A lone histidine, followed by a proline in a loop between two helices, marks one end of this site on ATP synthase subunit delta. Much of the remaining surface is hydrophobic, with polar residues around the rim.

Target sequence: MLIGAITHRYTGGLYAAAQAADVIEPVDAGLREIAQAIDAYPSFKLLLEHPVLTPDVKMQVVRNVFGDSLPTLLQNFIHLLFVRHRSEYLRAIYESYHQMADEAQGRIEVQVESARVFDEEQLLSLREQLAKALQKEVQATVEVRPELIAGYRVHVGNRIIDATVRGALTQFSHKLLVNQAAKEGTF

Starting binder, a 64-residue minibinder: DEEEEEEEMKELLQEFLIKLSEKLKKKLGGNKKKMIKILADGIAAFLKAKNPEEMKKAFKKFLQ

Backbone model:
Amino acid sequence: MLIGAITHRYTGGLYAAAQAADVIEPVDAGLREIAQAIDAYPSFKLLLEHPVLTPDVKMQVVRNVFGDSLPTLLQNFIHLLFVRHRSEYLRAIYESYHQMADEAQGRIEVQVESARVFDEEQLLSLREQLAKALQKEVQATVEVRPELIAGYRVHVGNRIIDATVRGALTQFSHKLLVNQAAKEGTF
Amino acid sequence: DEEEEEEEMKELLQEFLIKLSEKLKKKLGGNKKKMIKILADGIAAFLKAKNPEEMKKAFKKFLQ
């Protein structure tokens, strides 16, 4: 399907322009606010996607509500989406852009599956340990999975760091094999 | 006649959205969460209207 390709093309163009203008983070923040409004309010999503409303009216509403937090580059990009009838991709564009912005700023999002509930101190400690290991600022979400019995499993993008008893043994063996096989082989 | 009614409803919707968002900006500037909620409620109310007369009632109710 074309949805992924369209999202990729628009996001790549936006990110490149934002990078050249040194406004990566302001664009990310503006996209986040709009994406949050879309998620929270179906009628707002319908406004953005409405086939009868002109692009100029849609953009005026966006400027009235979000304008103090939207860089000019982002405003022009959103207007282009309205003109091209591509506003349905805004949410996906934000997710893709945010990933790229996180990587550029040395941030990484991780998903933690844990056998037990983490309190705030445990979460902070885990975040600090992961940040040291990954050499990045870590944003972590925790989901409880009692079937793990003990320990936790961390998803970093496509990678899984398994700190359960079974997973720790598997991960350790894999790291040893990769390091022995390749000179450039960091894991 | 149906085309003229649909065009009137389009114009009312566009006028409503601009005026409501301008009012919200003036009254609630800096409180985006509240502005978005009220805007969304107004849109939802306006989209339920079946004819221009119902839209005009919603217009007056929401912008007063």

All structures and effects here come from computational prediction, and none has been confirmed by experiment. Mutations always refer to the binder, which meets the target through its first two helices, and each variant is built on the best design so far.

Take L17M/A44G. In helix 1, L17 rests on target L47 and L53, while A44 in helix 2 only grazes target S43. The pair renders the binder neither more nor less potent in the prediction, so the starting design stays. M17 covers the same leucines and G44 makes no lasting contact, suggesting that one flexible hydrophobe can replace another at 17.

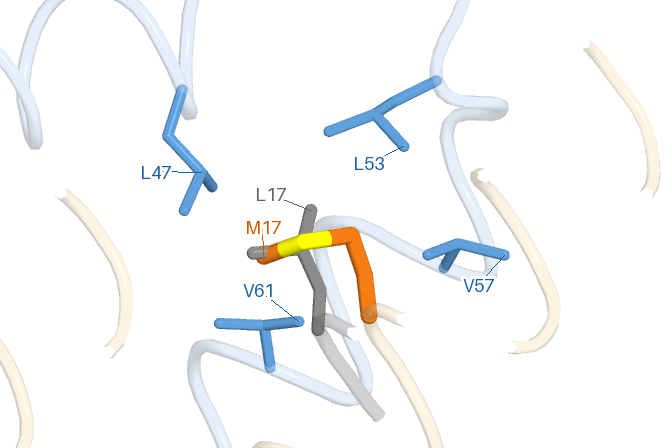
L17M beside target L47, L53, V57 and V61, with the old side chain gray, the new one orange and target residues blue. Throughout, dashed lines are the polar contacts of just the one model drawn; the text goes by what most predictions agree on, which may be fewer bonds.

Next is Q14Y/D41Y. Binder Q14 lies against target L53 and V57 and hydrogen-bonds to the T54 backbone, while D41 brushes target S43. This likely makes a looser binder and is dropped. Y14 still packs against the loop, but bonds to the target's V52 backbone instead, and the new tyrosine at 41 hardly engages. Losing the T54 bond may be the cost.

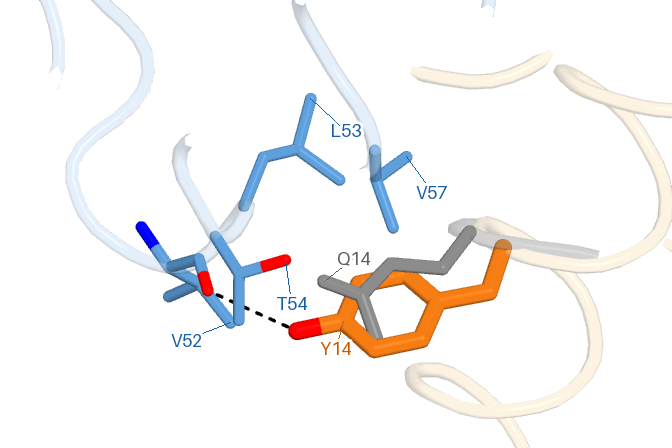
Q14Y with target V52, L53, T54 and V57.

Q14L/E22T changes that same glutamine along with E22, which skims target N64. Given these mutations, the model expects greatly diminished binding, and neither is kept. L14 still touches target L53 and V57, but its side chain cannot hydrogen-bond. T22 gains a bond to target N64, apparently too little to compensate.

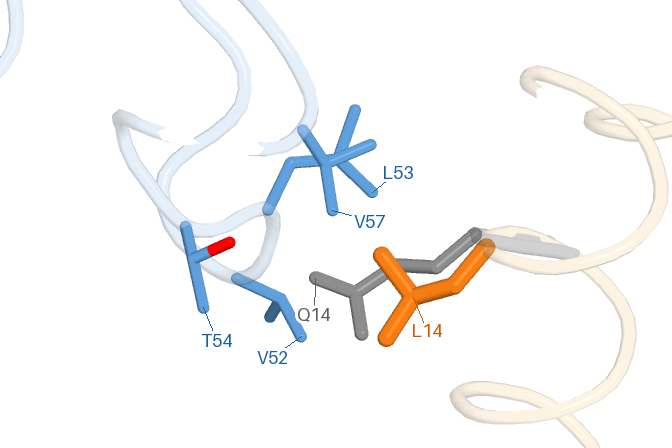
Q14L with target V52, L53, T54 and V57.

In E22Q/I43K, the peripheral E22 changes together with I43, a helix 2 residue seated on target S43 and L47. The variant's predicted grip is looser than before, so it is set aside. Q22 remains marginal. K43 reaches target L47 and H50, while binder I36 loses target A37 and F66. A charge is probably unwelcome against this leucine-rich patch.

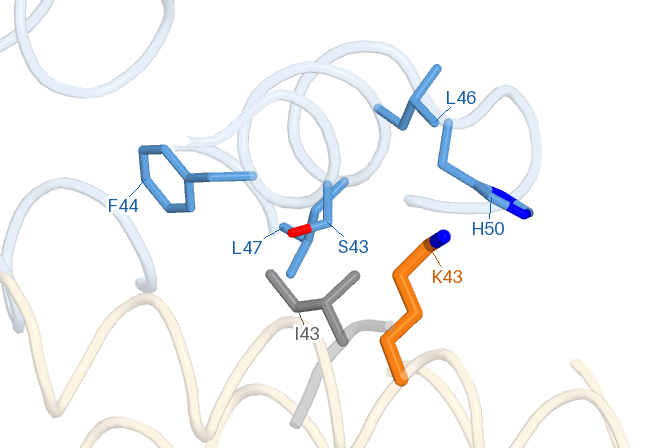
I43K with target S43, F44, L46, L47 and H50.

L17I/E22D revisits the leucine on target L47 and L53 and the glutamate near target N64. In the model, this binder performs like the best design so far and does not replace it. I17 adds target V57, and D22 hydrogen-bonds to target Q60 and N64, though helix 2 loses some contacts. Exposed hydrogen bonds often earn little because water competes for them.

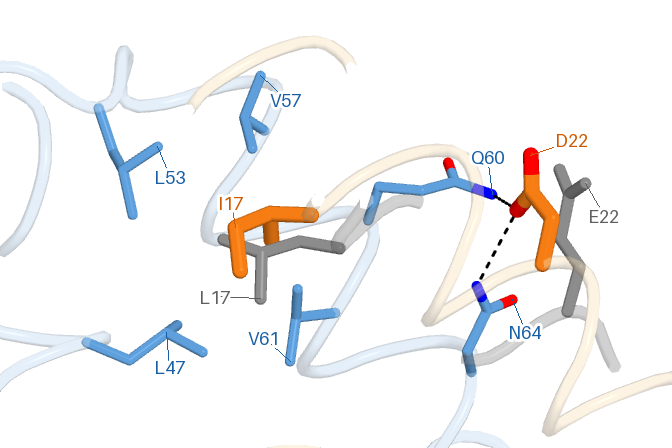
L17I/E22D with target L47, L53, V57, Q60, V61 and N64.

K10T/Q14S/K32N/A40L spans both helices. K10 touches target V52, and Q14 holds the T54 backbone. K32 forms salt bridges with target E33 and D68 and a hydrogen bond with S69, while A40 sits against target Y41 and bonds to S43 through the backbone. Predicted binding trails the best design so far by a wide margin, and the variant is discarded. T10 keeps its contact and L40 touches target Y41, S43 and F44. However, S14 retains only target V57, and N32 merely rests on target V65 and F66. The lost polar anchors are plausible causes, but cannot be separated here.

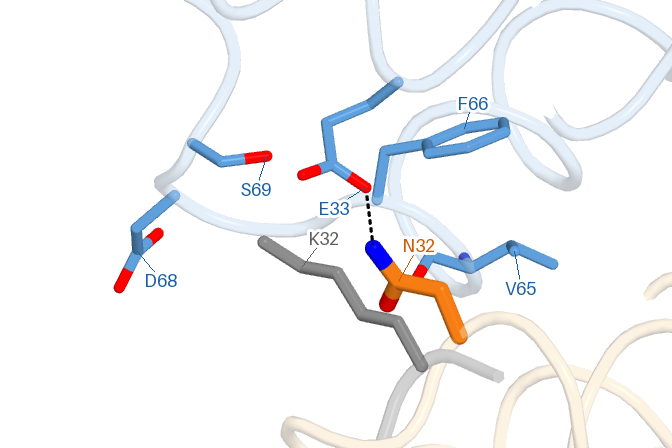
K32N with target E33, V65, F66, D68 and S69.

E22D/K32E shortens the glutamate near target N64 and reverses the charge that pairs with target E33 and D68. It renders the binder less potent in the prediction and is not adopted. D22 bonds to target N64, while E32 touches target F66 and places a negative charge near E33. Since E22D appeared earlier in a neutral variant, repulsion replacing attraction at 32 is the likelier explanation.

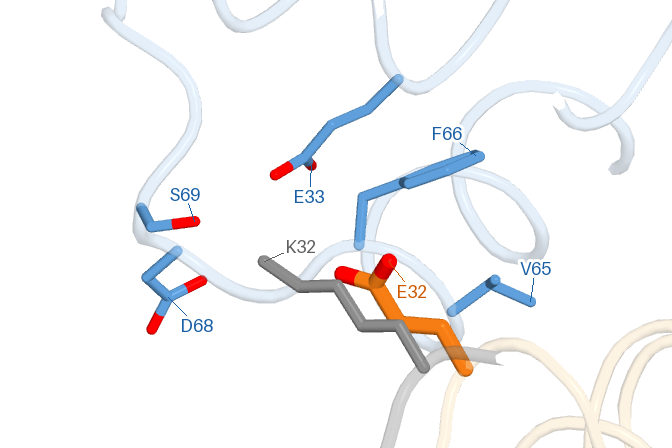
K32E with target E33, V65, F66, D68 and S69.

E22D/A40R/I43A/L47E combines that aspartate with changes along helix 2. A40 and I43 cover the target's Y41, S43 and L47, while the binder's own L47 grazes target L46 and H50. This likely makes a much looser binder, and it is dropped. D22 again bonds to target N64, R40 touches only target S43, E47 stays marginal, and A43 loses steady contact. Stripping hydrophobic cover from helix 2 probably hurts.

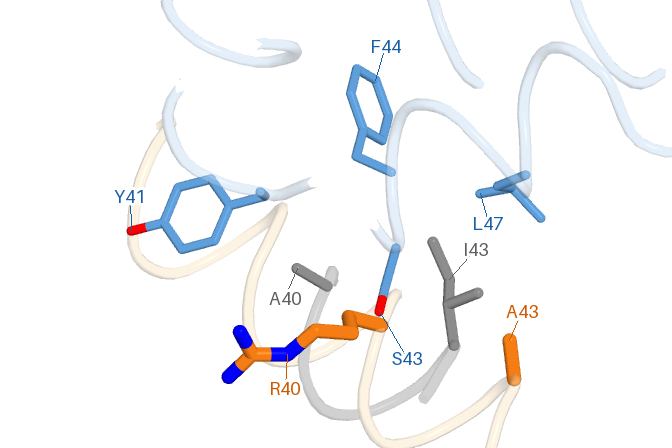
A40R/I43A with target Y41, S43, F44 and L47.

L13F/I43F replaces L13, which touches target L53, and I43, on target S43 and L47. Given this pair, the model expects improved binding, making it the best design so far. F13 spreads over target V52 and L53, and F43 extends to target L46 and H50 while keeping the old contacts. The rings plausibly bury more surface around the histidine loop, though their shares of the gain are unknown.

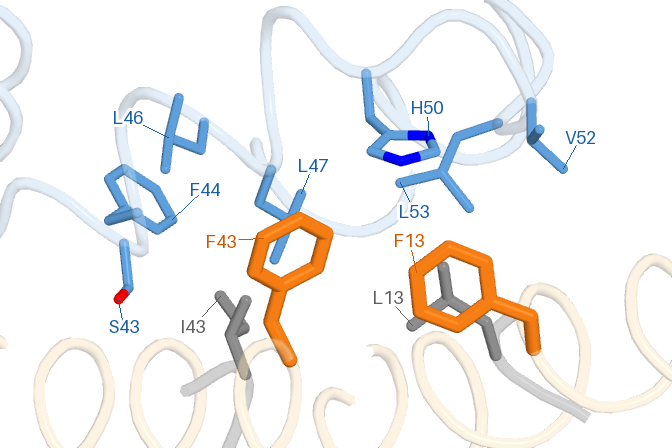
L13F/I43F with target S43, F44, L46, L47, H50, V52 and L53.

K25S/F43W changes K25, which leans on target N64, and the new phenylalanine on target S43, L46, L47 and H50. The modelled grip is far looser than before, so both mutations are dropped. S25 keeps target N64 and bonds to its backbone. W43 shifts from target S43 and L46 toward L53, which binder F13 loses. The larger ring may be crowding its neighbor.

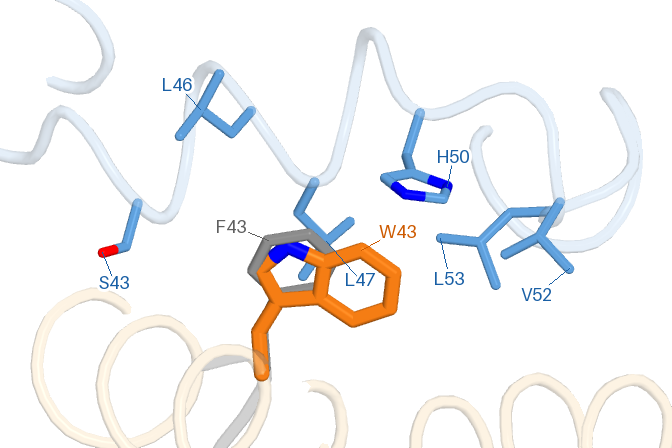
F43W with target S43, L46, L47, H50, V52 and L53.

Q14N/I36V shortens both the glutamine bonded to target T54 and I36, which touches target A37, Y41, F44, V65 and F66. This binder is predicted to outperform the best design so far and takes its place. N14 bonds to the backbone of both target V52 and T54 while still touching L53 and V57. V36 gives up target V65 and F66, but binder K32 picks up V65 and F43 reaches target L53. The shorter amide may fit the loop better, or valine may ease the seating of helix 2.

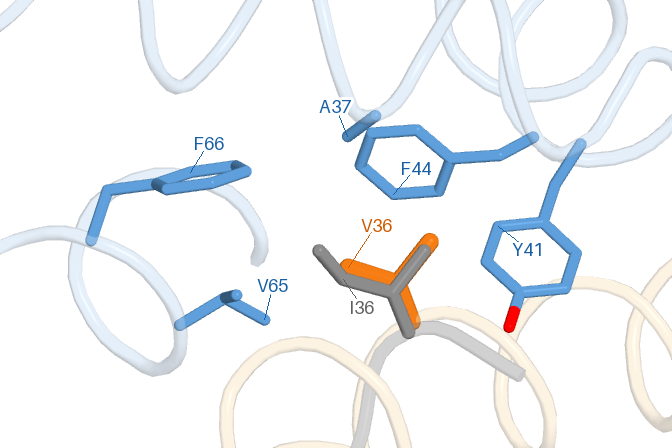
I36V with target A37, Y41, F44, V65 and F66.

In E8L/L17M/F46M/M55Q, only L17 has steady target contacts, with L47 and L53. Predicted binding surpasses that of the best design so far, and all four mutations carry forward. M17 touches the same leucines and the others remain off the interface, so the contacts do not explain the gain. L17M was also part of a neutral variant, and cannot simply take the credit.

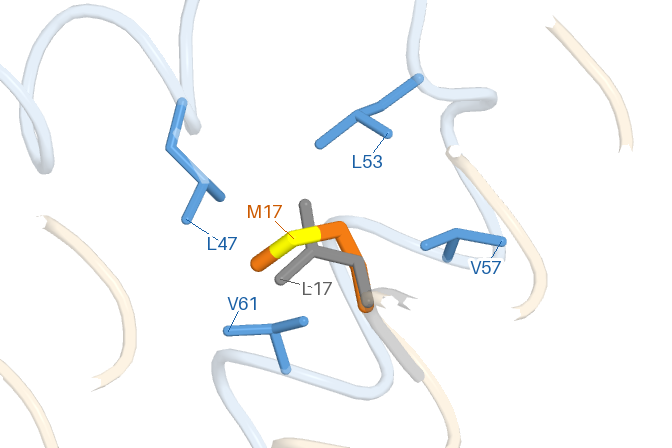
L17M with target L47, L53, V57 and V61.

N31D/M35Q alters N31, a loop residue with no steady target contact, and M35, which rests on target V65. It leaves predicted potency about the same and is not retained. D31 stays clear of the target and Q35 still touches V65, suggesting that this edge tolerates a polar side chain of similar length.

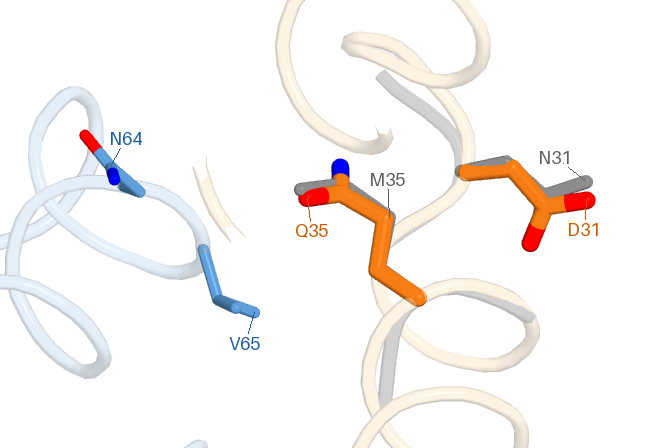
N31D/M35Q with target N64 and V65.

N14V/K25L/K37V/F43W replaces the asparagine bonded to the target loop, the lysines on target N64 and Y41, and the ring on target L46, L47, H50 and L53. This likely makes a far looser binder, and it is discarded. The model cannot place it reliably, so new contacts cannot be read. Losing the amide at 14 and enlarging 43 are both suspects, given the earlier variants.

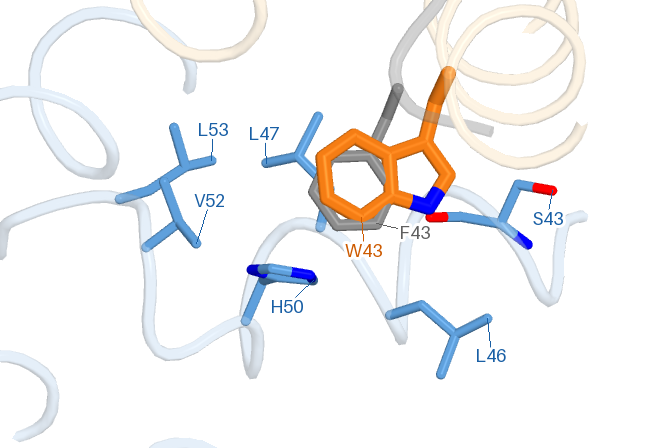
F43W with target S43, L46, L47, H50, V52 and L53.

S21P/F43M changes that ring again, along with S21, which touches target V61 and hydrogen-bonds to N64. Given these mutations, the model expects sharply diminished binding, and neither is kept. M43 holds only target L46 and L47. P21 still touches target V61 and N64 but loses the hydrogen bond, and proline tends to disrupt a helix. Either mutation could account for the drop.

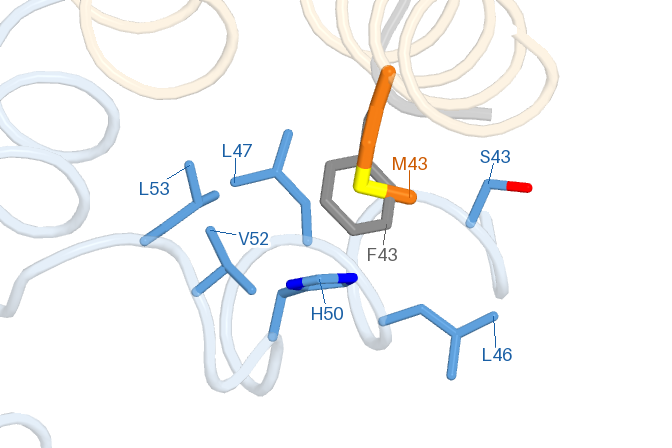
F43M with target S43, L46, L47, H50, V52 and L53.

L39A/L47V trims binder L39, now on target V61, and binder L47, now on target H50. The predicted grip is no tighter or looser than before, so the best design so far stands. A39 barely reaches target L47 and V47 only skims target H50, while binder V36 gains target F66. Both leucines appear to be secondary contacts.

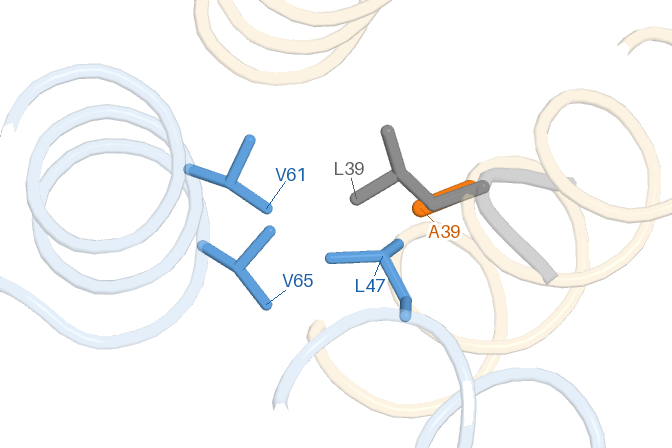
L39A with target L47, V61 and V65.

The overall best design carries E8L/L13F/Q14N/L17M/I36V/I43F/F46M/M55Q. It is predicted to bind far better than the start, with a confidently modelled interface.

Final sequence: DEEEEEELMKELFNEFMIKLSEKLKKKLGGNKKKMVKILADGFAAMLKAKNPEEQKKAFKKFLQ

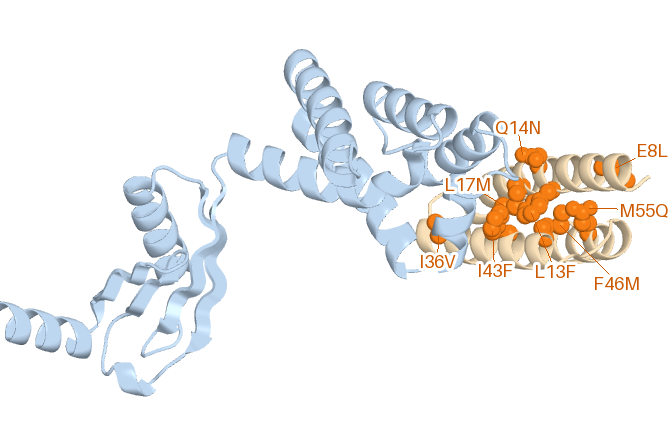
The final complex, with the target pale blue, the binder pale orange and side chains that differ from the start as orange spheres.

Since mutations came in groups, the preferences at individual positions are inferences. Around the target's histidine loop, the predictions favor phenylalanines at binder 13 and 43, covering target L46, L47, H50, V52 and L53. Between them they favor an amide at 14, preferably asparagine, bonded to the loop backbone, and a medium-sized hydrophobe at 17. At the other end, they favor a positive K32 facing target E33, and a compact hydrophobe at 36 against target A37, Y41 and F44. The best design also keeps a small alanine at 40 and S21 bonded to target N64, while positions 35, 39 and 47 seem more forgiving.

The predictions argue against losing the bond from binder 14 to the target's T54 backbone, removing or reversing the charge at 32, and putting proline at 21. At 43, variants with lysine, alanine, methionine or tryptophan all fare worse in the model, so this target seems to want a ring of the right size there.